# Changing a minibinder against a BolA family regulator

The starting design is a 94-residue minibinder that sets a helix and a strand against its target, a BolA family transcriptional regulator from Pseudomonadota.

Target sequence: MQETRLELIKQRLTTALQPTVLIVEDESAKHHGHPGASTGMGHFAVTIASPLFKDHNLLECHRLVYDALGSLMQTDIHALKLKIIT

Starting binder: QPVLSKEQALELVRELMEKEREAVLAGKAKGPKTIIIEVLESVVEEIKEEVRRIFEEIFGDLGTYRIAAIRRSPPGEPLPPGHVRLDITLEPIQ

Predicted starting complex, target first:
């Protein structure tokens, strides 16, 4: 199940942003006992660099990532830690 | 490593809450949601106040969600000096 979520996240980000750096980590074990952990939804950390970030400020880069993930942000990702490399 | 300004972080929080409201109204969101932001420690209390105000603006008419916590994230990757990571957790009201 969680491997499928990792692959879906990677696929969405790769398709939308053609990243030059993409690291997606499932951090759910670090958050066991916090709100949302009992549902099996994941805490994910994303580190990403993309040529599409050029000429965008940091807020706009965050938007590009959230837009790429789309509905996964509501259905599969309880919490997202995002590191944007520009 | 650049970080969002206070104003940018609050704008992001607003946008993510608006998306969560849309999902709630469509019947697609049913569990807790945590929004994570990275901000200067010196503005944390201002951010908490503004986040609560934004939440009331977006969710106040629904009565289906509440802010369960605004807390520092568990230990993780380092941040630039003077910065902290905050977890803003929204959850359904029983």
């Amino acid at each position: 199940m969680q491997e499928t979520r990792l692959e879906l996240i990677k696929q969405r980000l790769t398709t939308a942003l053609q990243p030059t750096v993409l690291i997606v980590e499932d951090e759910s074990a670090k958050h066991h006992g916090h709100p949302g952990a009992s549902t099996g939804m994941g805490h994910f950390a994303v580190t990403i660099a993309s040529p599409l970030f050029k000429d965008h400020n940091l807020l706009e880069c965050h938007r590009l990532v959230y837009d790429a993930l789309g509905s996964l942000m509501q259905t599969d990702i309880h919490a997202l830690k995002l590191k944007i490399i520009t | 490593q650049p970080v969002l300004s206070k104003e940018q972080a609050l704008e992001l929080v607003r946008e993510l809450m608006e998306k969560e409201r849309e999902a709630v109204l469509a019947g697609k969101a049913k569990g807790p949601k945590t929004i994570i932001i990275e901000v200067l420690e010196s503005v944390v209390e201002e951010i908490k106040e503004e986040v609560r105000r934004i939440f009331e603006e977006i969710f106040g008419d629904l009565g289906t969600y509440r802010i369960a916590a605004i807390r520092r994230s568990p230990p993780g990757e380092p941040l630039p000096p003077g910065h902290v990571r905050l977890d803003i957790t929204l959850e359904p009201i029983q």

The binder's N-terminal loop and first helix lie along the target helix bearing L58, L59, H62, R63 and Y66. Its first strand runs beside target residues H78 to K81. All structures and shifts in binding here come from computation, not experiment.

Each candidate is compared with the parent sequence, the best design up to that point, and its changes are dropped unless they improve on it.

## Candidate 1: V3Q and E77A

Problem: What do the binder loop changes V3Q and E77A do?

Solution: Predicted affinity holds level. Binder position 3 only grazes target L58 as valine or glutamine. Alanine at 77 removes an acid from near target E27, but easing that possible repulsion brings the pair no evident gain.

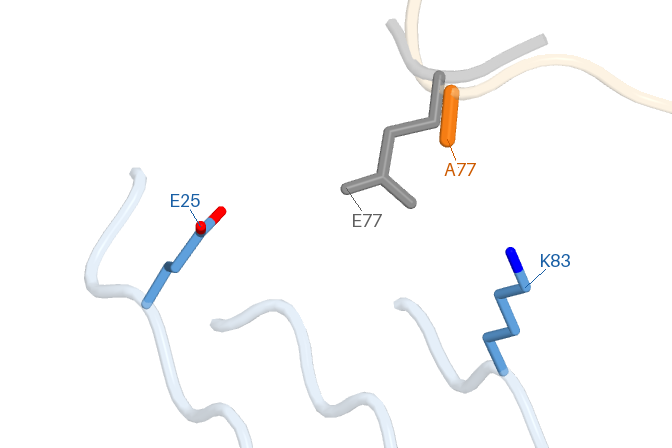
Binder change E77A near target E25 and K83, with the old side chain gray, the new one orange and target residues blue. In every panel, a dashed line is a polar contact in that particular model; a bond that most other predictions lack is treated as absent in the text.

## Candidate 2: E15Q and K19W

Problem: How does the binder fare with E15Q and K19W in its first helix?

Solution: The pair is expected to hurt. Neutral glutamine gives up binder E15's salt bridge with target R63. Tryptophan rests against target Y66, where the lysine merely brushed Q74. The lost charge pair may outweigh this aromatic contact, though the bulky ring could also be a burden.

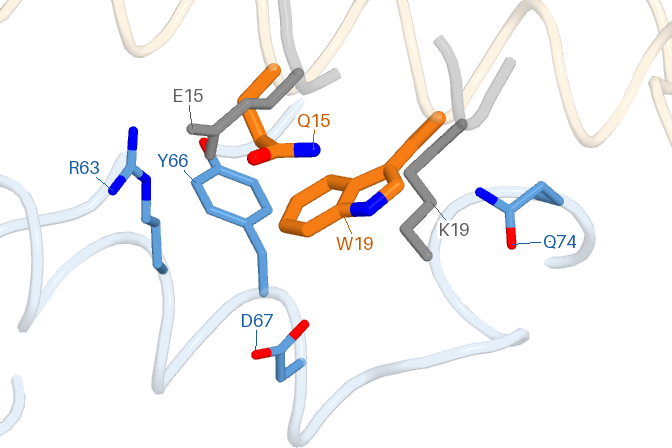
Binder changes K19W and E15Q with target R63, Y66, D67 and Q74.

## Candidate 3: L4Q and E15R

Problem: What follows from L4Q in the binder's N-terminal loop and E15R in its first helix?

Solution: Predicted affinity falls sharply, and no reliable bound arrangement emerges. Binder L4 normally nestles against target L58, L59 and H62, a largely nonpolar patch that seems ill suited to glutamine. E15R turns the partner of target R63 into a like charge. Either change could be responsible.

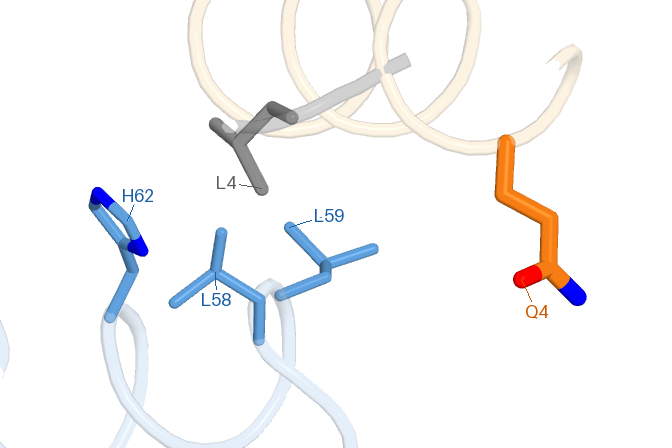
Binder change L4Q, overlaid on the parent's pose, with target L58, L59 and H62.

## Candidate 4: I93E

Problem: Does I93E, near the binder's C-terminus, make a difference?

Solution: It is predicted to be harmless, without helping. Neither isoleucine nor glutamate keeps in touch with the target, which probably explains the tolerance. Elsewhere, binder P32 settles against target H78.

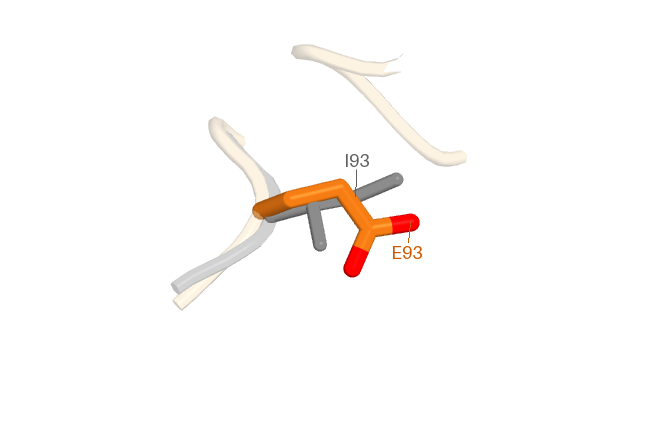
Binder change I93E, with no target residue close enough to draw.

## Candidate 5: P2E

Problem: What is the effect of P2E in the binder's N-terminal loop?

Solution: Predicted affinity rises, and this candidate becomes the parent sequence. Proline only skims target L58, whereas glutamate lies against it. Closer contact may contribute, but so may the added charge or a backbone freed from proline's ring.

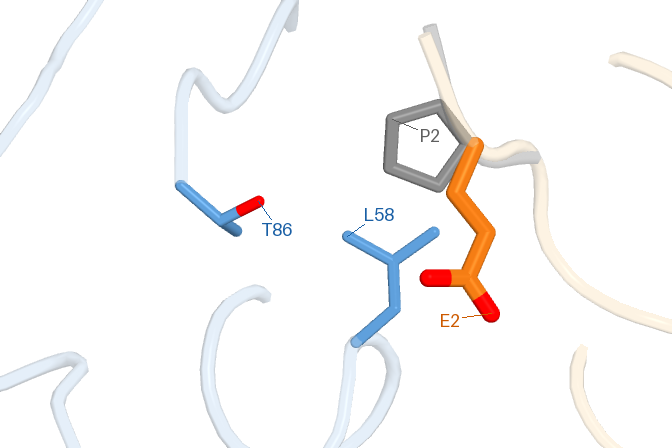
Binder change P2E with target L58 and T86.

## Candidate 6: V39I

Problem: What comes of V39I in the binder's first strand?

Solution: Predicted affinity is essentially unchanged. Both side chains are β-branched and suit a strand, and neither has lasting contact with the target. Binder E77 drifts near the like-charged target E25 at no apparent cost.

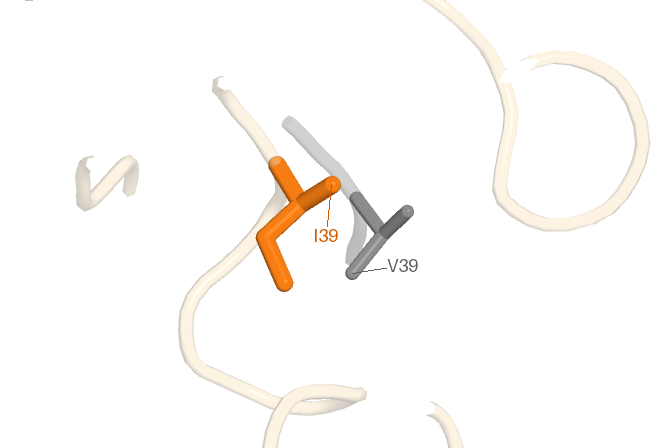
Binder change V39I, with no target residue within drawing range.

## Candidate 7: L4A and L12F

Problem: How do L4A in the binder's N-terminal loop and L12F in its first helix affect binding?

Solution: Together they are predicted to be very harmful, leaving the binder's placement uncertain. Alanine removes most of the side chain covering target L58, L59 and H62. Phenylalanine puts a rigid ring where binder L12 fits against target L59, H62 and Y66. A gap, crowding or both could explain the loss.

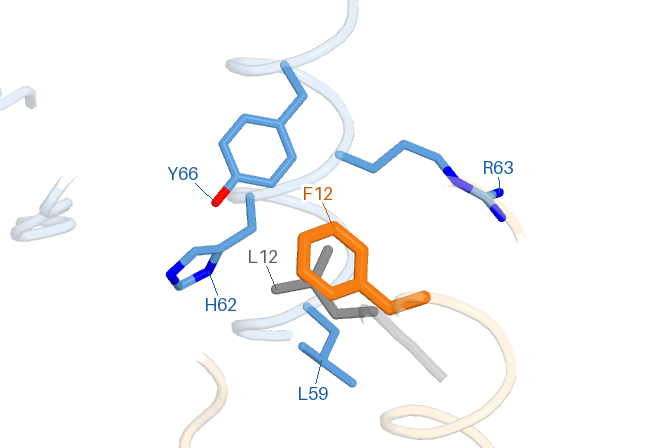
Binder change L12F with target L59, H62, R63 and Y66.

## Candidate 8: A23D and K28N

Problem: What happens with A23D in the binder's first helix and K28N in the following loop?

Solution: The predicted effect is neutral. Aspartate leans on target Q74 as alanine does. Binder K28 lightly touches target Q74 and T75, and asparagine keeps only the former. This polar edge seems to accommodate either set of side chains.

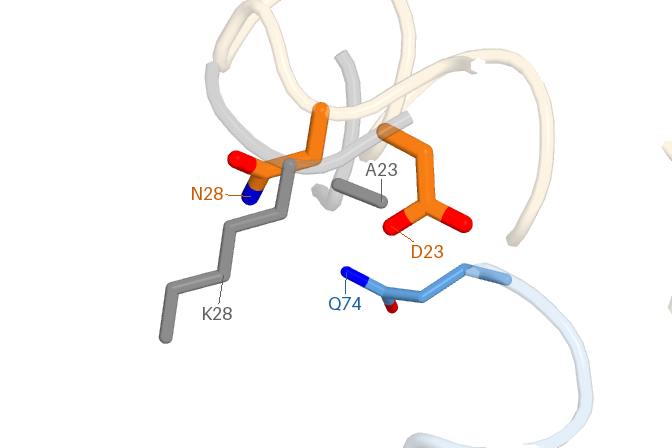
Binder changes A23D and K28N with target Q74.

## Candidate 9: E2R and K33E

Problem: What results from reversing charges with E2R in the binder's N-terminal loop and K33E in its first strand?

Solution: Predicted affinity drops steeply, with no dependable model of the complex. E2R replaces the glutamate lying against target L58. Binder K33 donates hydrogen bonds to the backbone of target M73 and I77, which glutamate cannot do, and an acid may be repelled by those carbonyl oxygens. The two effects cannot be separated.

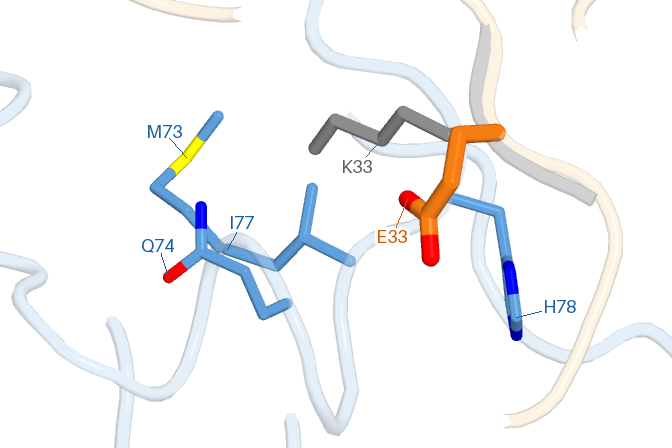
Binder change K33E, overlaid on the parent's pose, with target M73, Q74, I77 and H78.

## Candidate 10: K19N

Problem: Does K19N in the binder's first helix alter binding?

Solution: It is expected neither to help nor to hurt. Lysine and asparagine both just reach target Q74, so the charge here seems dispensable. Binder I36 also slips away from target A79 without a clear penalty.

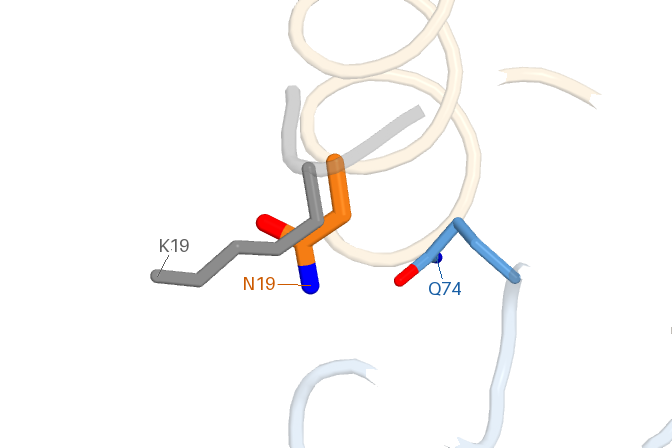
Binder change K19N with target Q74.

## Candidate 11: Q1E and T34I

Problem: What do Q1E at the binder's N-terminus and T34I in its first strand do?

Solution: Predicted affinity falls. Binder position 1 loses its faint contact with target K83. Isoleucine at 34 keeps threonine's backbone hydrogen bond with target H78 and its contact with A79. However, binder K30 leaves target T75, and binder I36 leaves target A79 and L80. The larger side chain may unsettle the strand, though this pair does not isolate it.

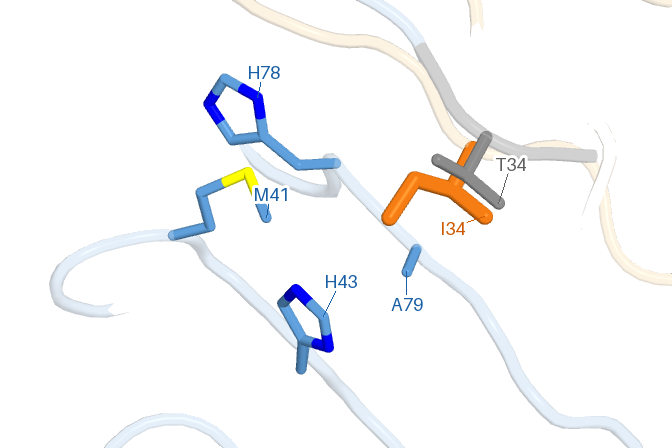
Binder change T34I with target M41, H43, H78 and A79.

## Candidate 12: L4F

Problem: How does the binder respond to L4F in its N-terminal loop?

Solution: This change is expected to hurt badly. Phenylalanine meets target L58, L59 and H62 just as leucine does, so the contacts alone do not explain it. A broad, flat ring may fit this patch less well than a branched side chain.

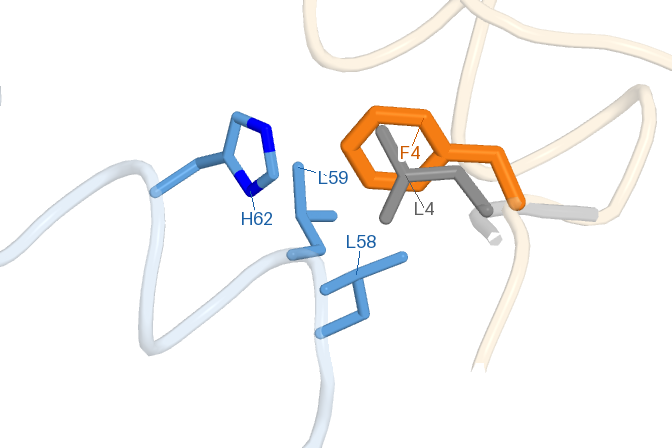
Binder change L4F with target L58, L59 and H62.

## Candidate 13: Q1L

Problem: What does Q1L do at the binder's N-terminus?

Solution: It is predicted to be harmful. Leucine presses against target K83, which glutamine only brushes, but cannot complement its charge. Binder E77 also moves near the acidic target residues E25 and E27. Repulsion might contribute, although the approach to E25 also occurs in neutral candidates.

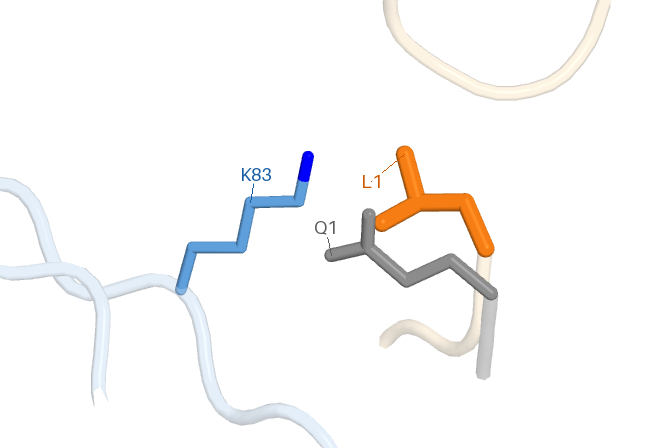
Binder change Q1L with target K83.

## Candidate 14: E15D

Problem: What is the effect of shortening a side chain in the binder's first helix with E15D?

Solution: Predicted affinity stays about the same. Aspartate keeps the salt bridge with target R63 while losing glutamate's additional packing there, and binder Q1 comes to rest on target L58. Charge appears to matter more than length at position 15.

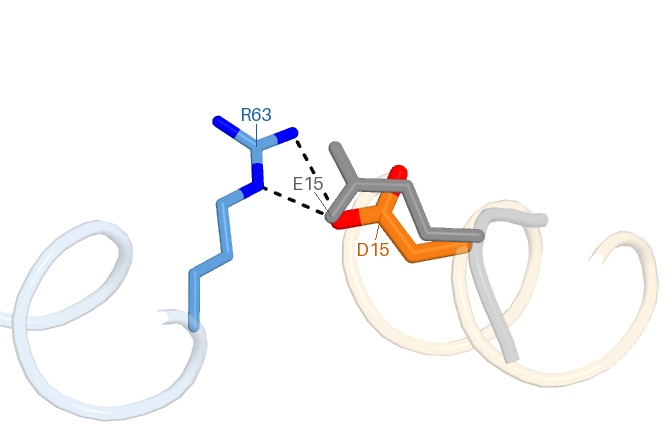
Binder change E15D with target R63.

## Candidate 15: E2D

Problem: How does E2D in the binder's N-terminal loop compare?

Solution: The swap is predicted to be harmless but no better. Aspartate hardly reaches target L58, where glutamate makes fuller contact. The earlier benefit of P2E may therefore owe more to the acid, or to removing proline, than to packing.

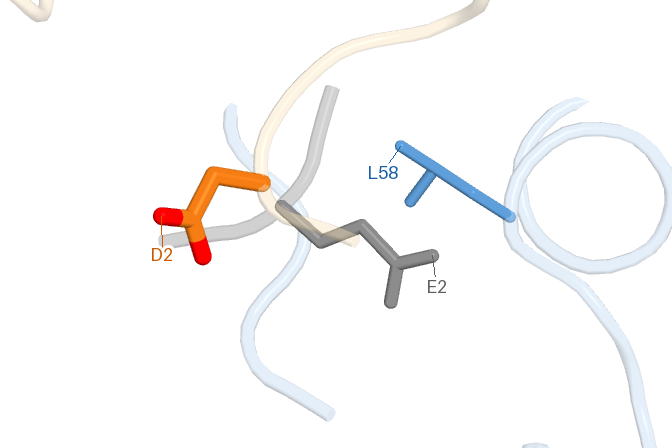
Binder change E2D with target L58.

## Candidate 16: Q1E and Q8M

Problem: What happens when Q1E is paired with Q8M in the binder's first helix?

Solution: Predicted affinity hardly moves. Methionine keeps glutamine's contact with target L59 and adds N57. Meanwhile, binder position 1 leaves target K83, and binder E15 lies less closely against target R63. The tolerance of Q1E here points toward T34I as candidate 11's problem, unless Q8M is masking a cost.

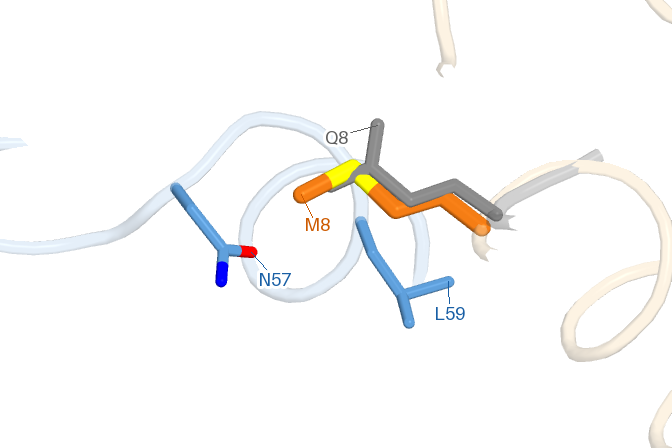
Binder change Q8M with target N57 and L59.

## Candidate 17: E20R and K33Q

Problem: What do E20R in the binder's first helix and K33Q in its first strand do together?

Solution: They are expected to help, and both enter the parent sequence. Binder E20 only skims target Q74, whereas arginine hydrogen-bonds to it and to the backbone of target M73. Glutamine at 33 gives up lysine's bonds to the backbone of target M73 and I77, just grazing H78.

Nearby, binder K30 gains a backbone hydrogen bond with target Q74 and binder P32 meets target H78, while binder I36 leaves target A79. Arginine plausibly takes over lysine's role as donor, but neither change is tested alone.

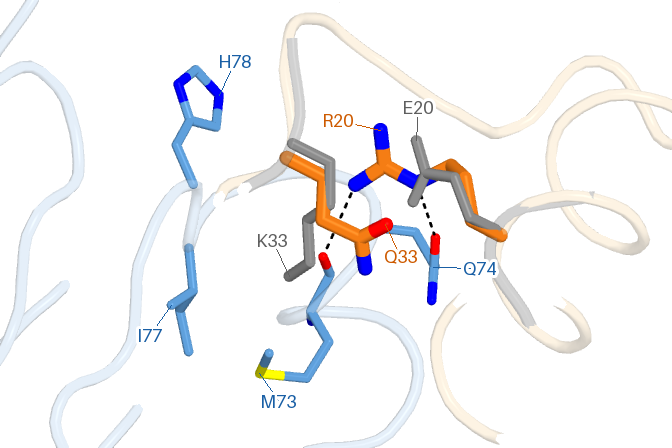
Binder changes K33Q and E20R with target M73, Q74, I77 and H78.

## Candidate 18: L4I

Problem: What does rearranging the side chain with L4I do in the binder's N-terminal loop?

Solution: Predicted affinity falls. Isoleucine keeps leucine's contact with target L58 but loses L59 and H62. It branches closer to the backbone and apparently reaches less far. Together with L4F, this suggests that the patch requires a particular shape as well as nonpolar character.

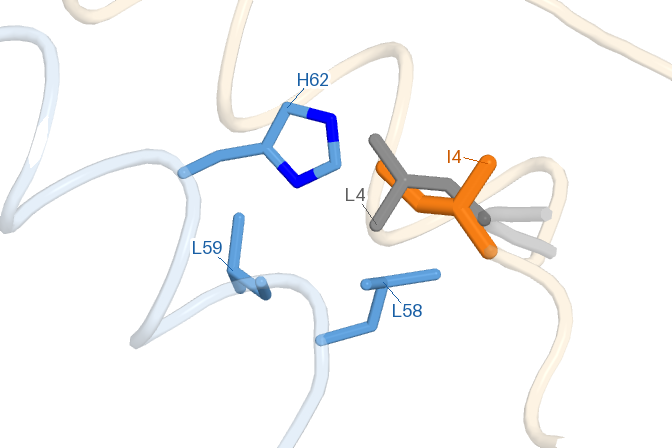
Binder change L4I with target L58, L59 and H62.

## Candidate 19: L12Q

Problem: How does L12Q in the binder's first helix affect binding?

Solution: It is predicted to be severely harmful, and the binder finds no trustworthy position on the target. Leucine fits against target L59, H62 and Y66. An amide would probably pay to shed water there while replacing little of that nonpolar packing.

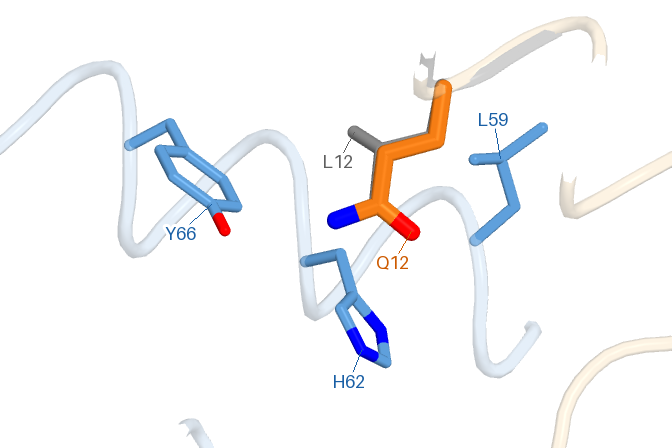
Binder change L12Q, overlaid on the parent's pose, with target L59, H62 and Y66.

## The final design

The best design is candidate 17, carrying P2E, E20R and K33Q. Its predicted affinity exceeds that of the start, and its interface is modelled with confidence.

Final binder: QEVLSKEQALELVRELMEKRREAVLAGKAKGPQTIIIEVLESVVEEIKEEVRRIFEEIFGDLGTYRIAAIRRSPPGEPLPPGHVRLDITLEPIQ

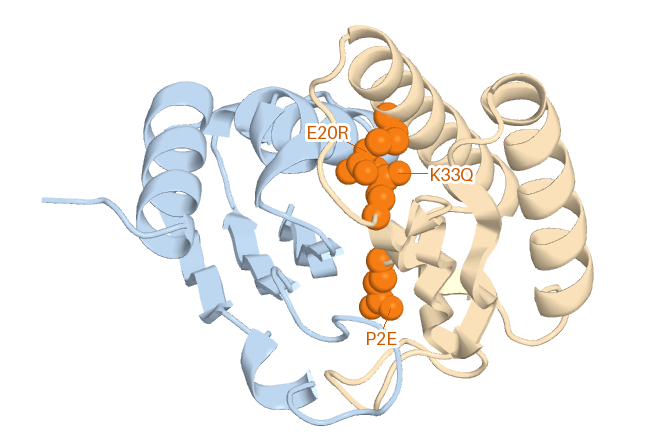
The final complex, with the target pale blue, the binder pale orange and side chains that differ from the start as orange spheres.

## What this target wants

The predictions favor leucine at binder positions 4 and 12, covering target L58, L59, H62 and Y66. Every candidate replacing either leucine fares worse. Binder Q8 and L16 extend this contact, while E11 and E15 pair with target R63. Either acid serves at position 15, and glutamate or aspartate suits position 2.

Around target M73 and Q74, the models favor hydrogen-bond donation, best supplied by binder R20 in combination with Q33. Binder K30 and T34 add backbone bonds to target Q74 and H78, and binder I36 lies against target L80 and K81.

The predictions argue against reshaping L4, making position 12 polar or placing leucine at position 1. From paired changes, they also suggest caution about losing the acid at 15, reversing charges at 2 and 33, or enlarging T34. Changes away from the target, as at binder positions 39 and 93, offer no predicted gain.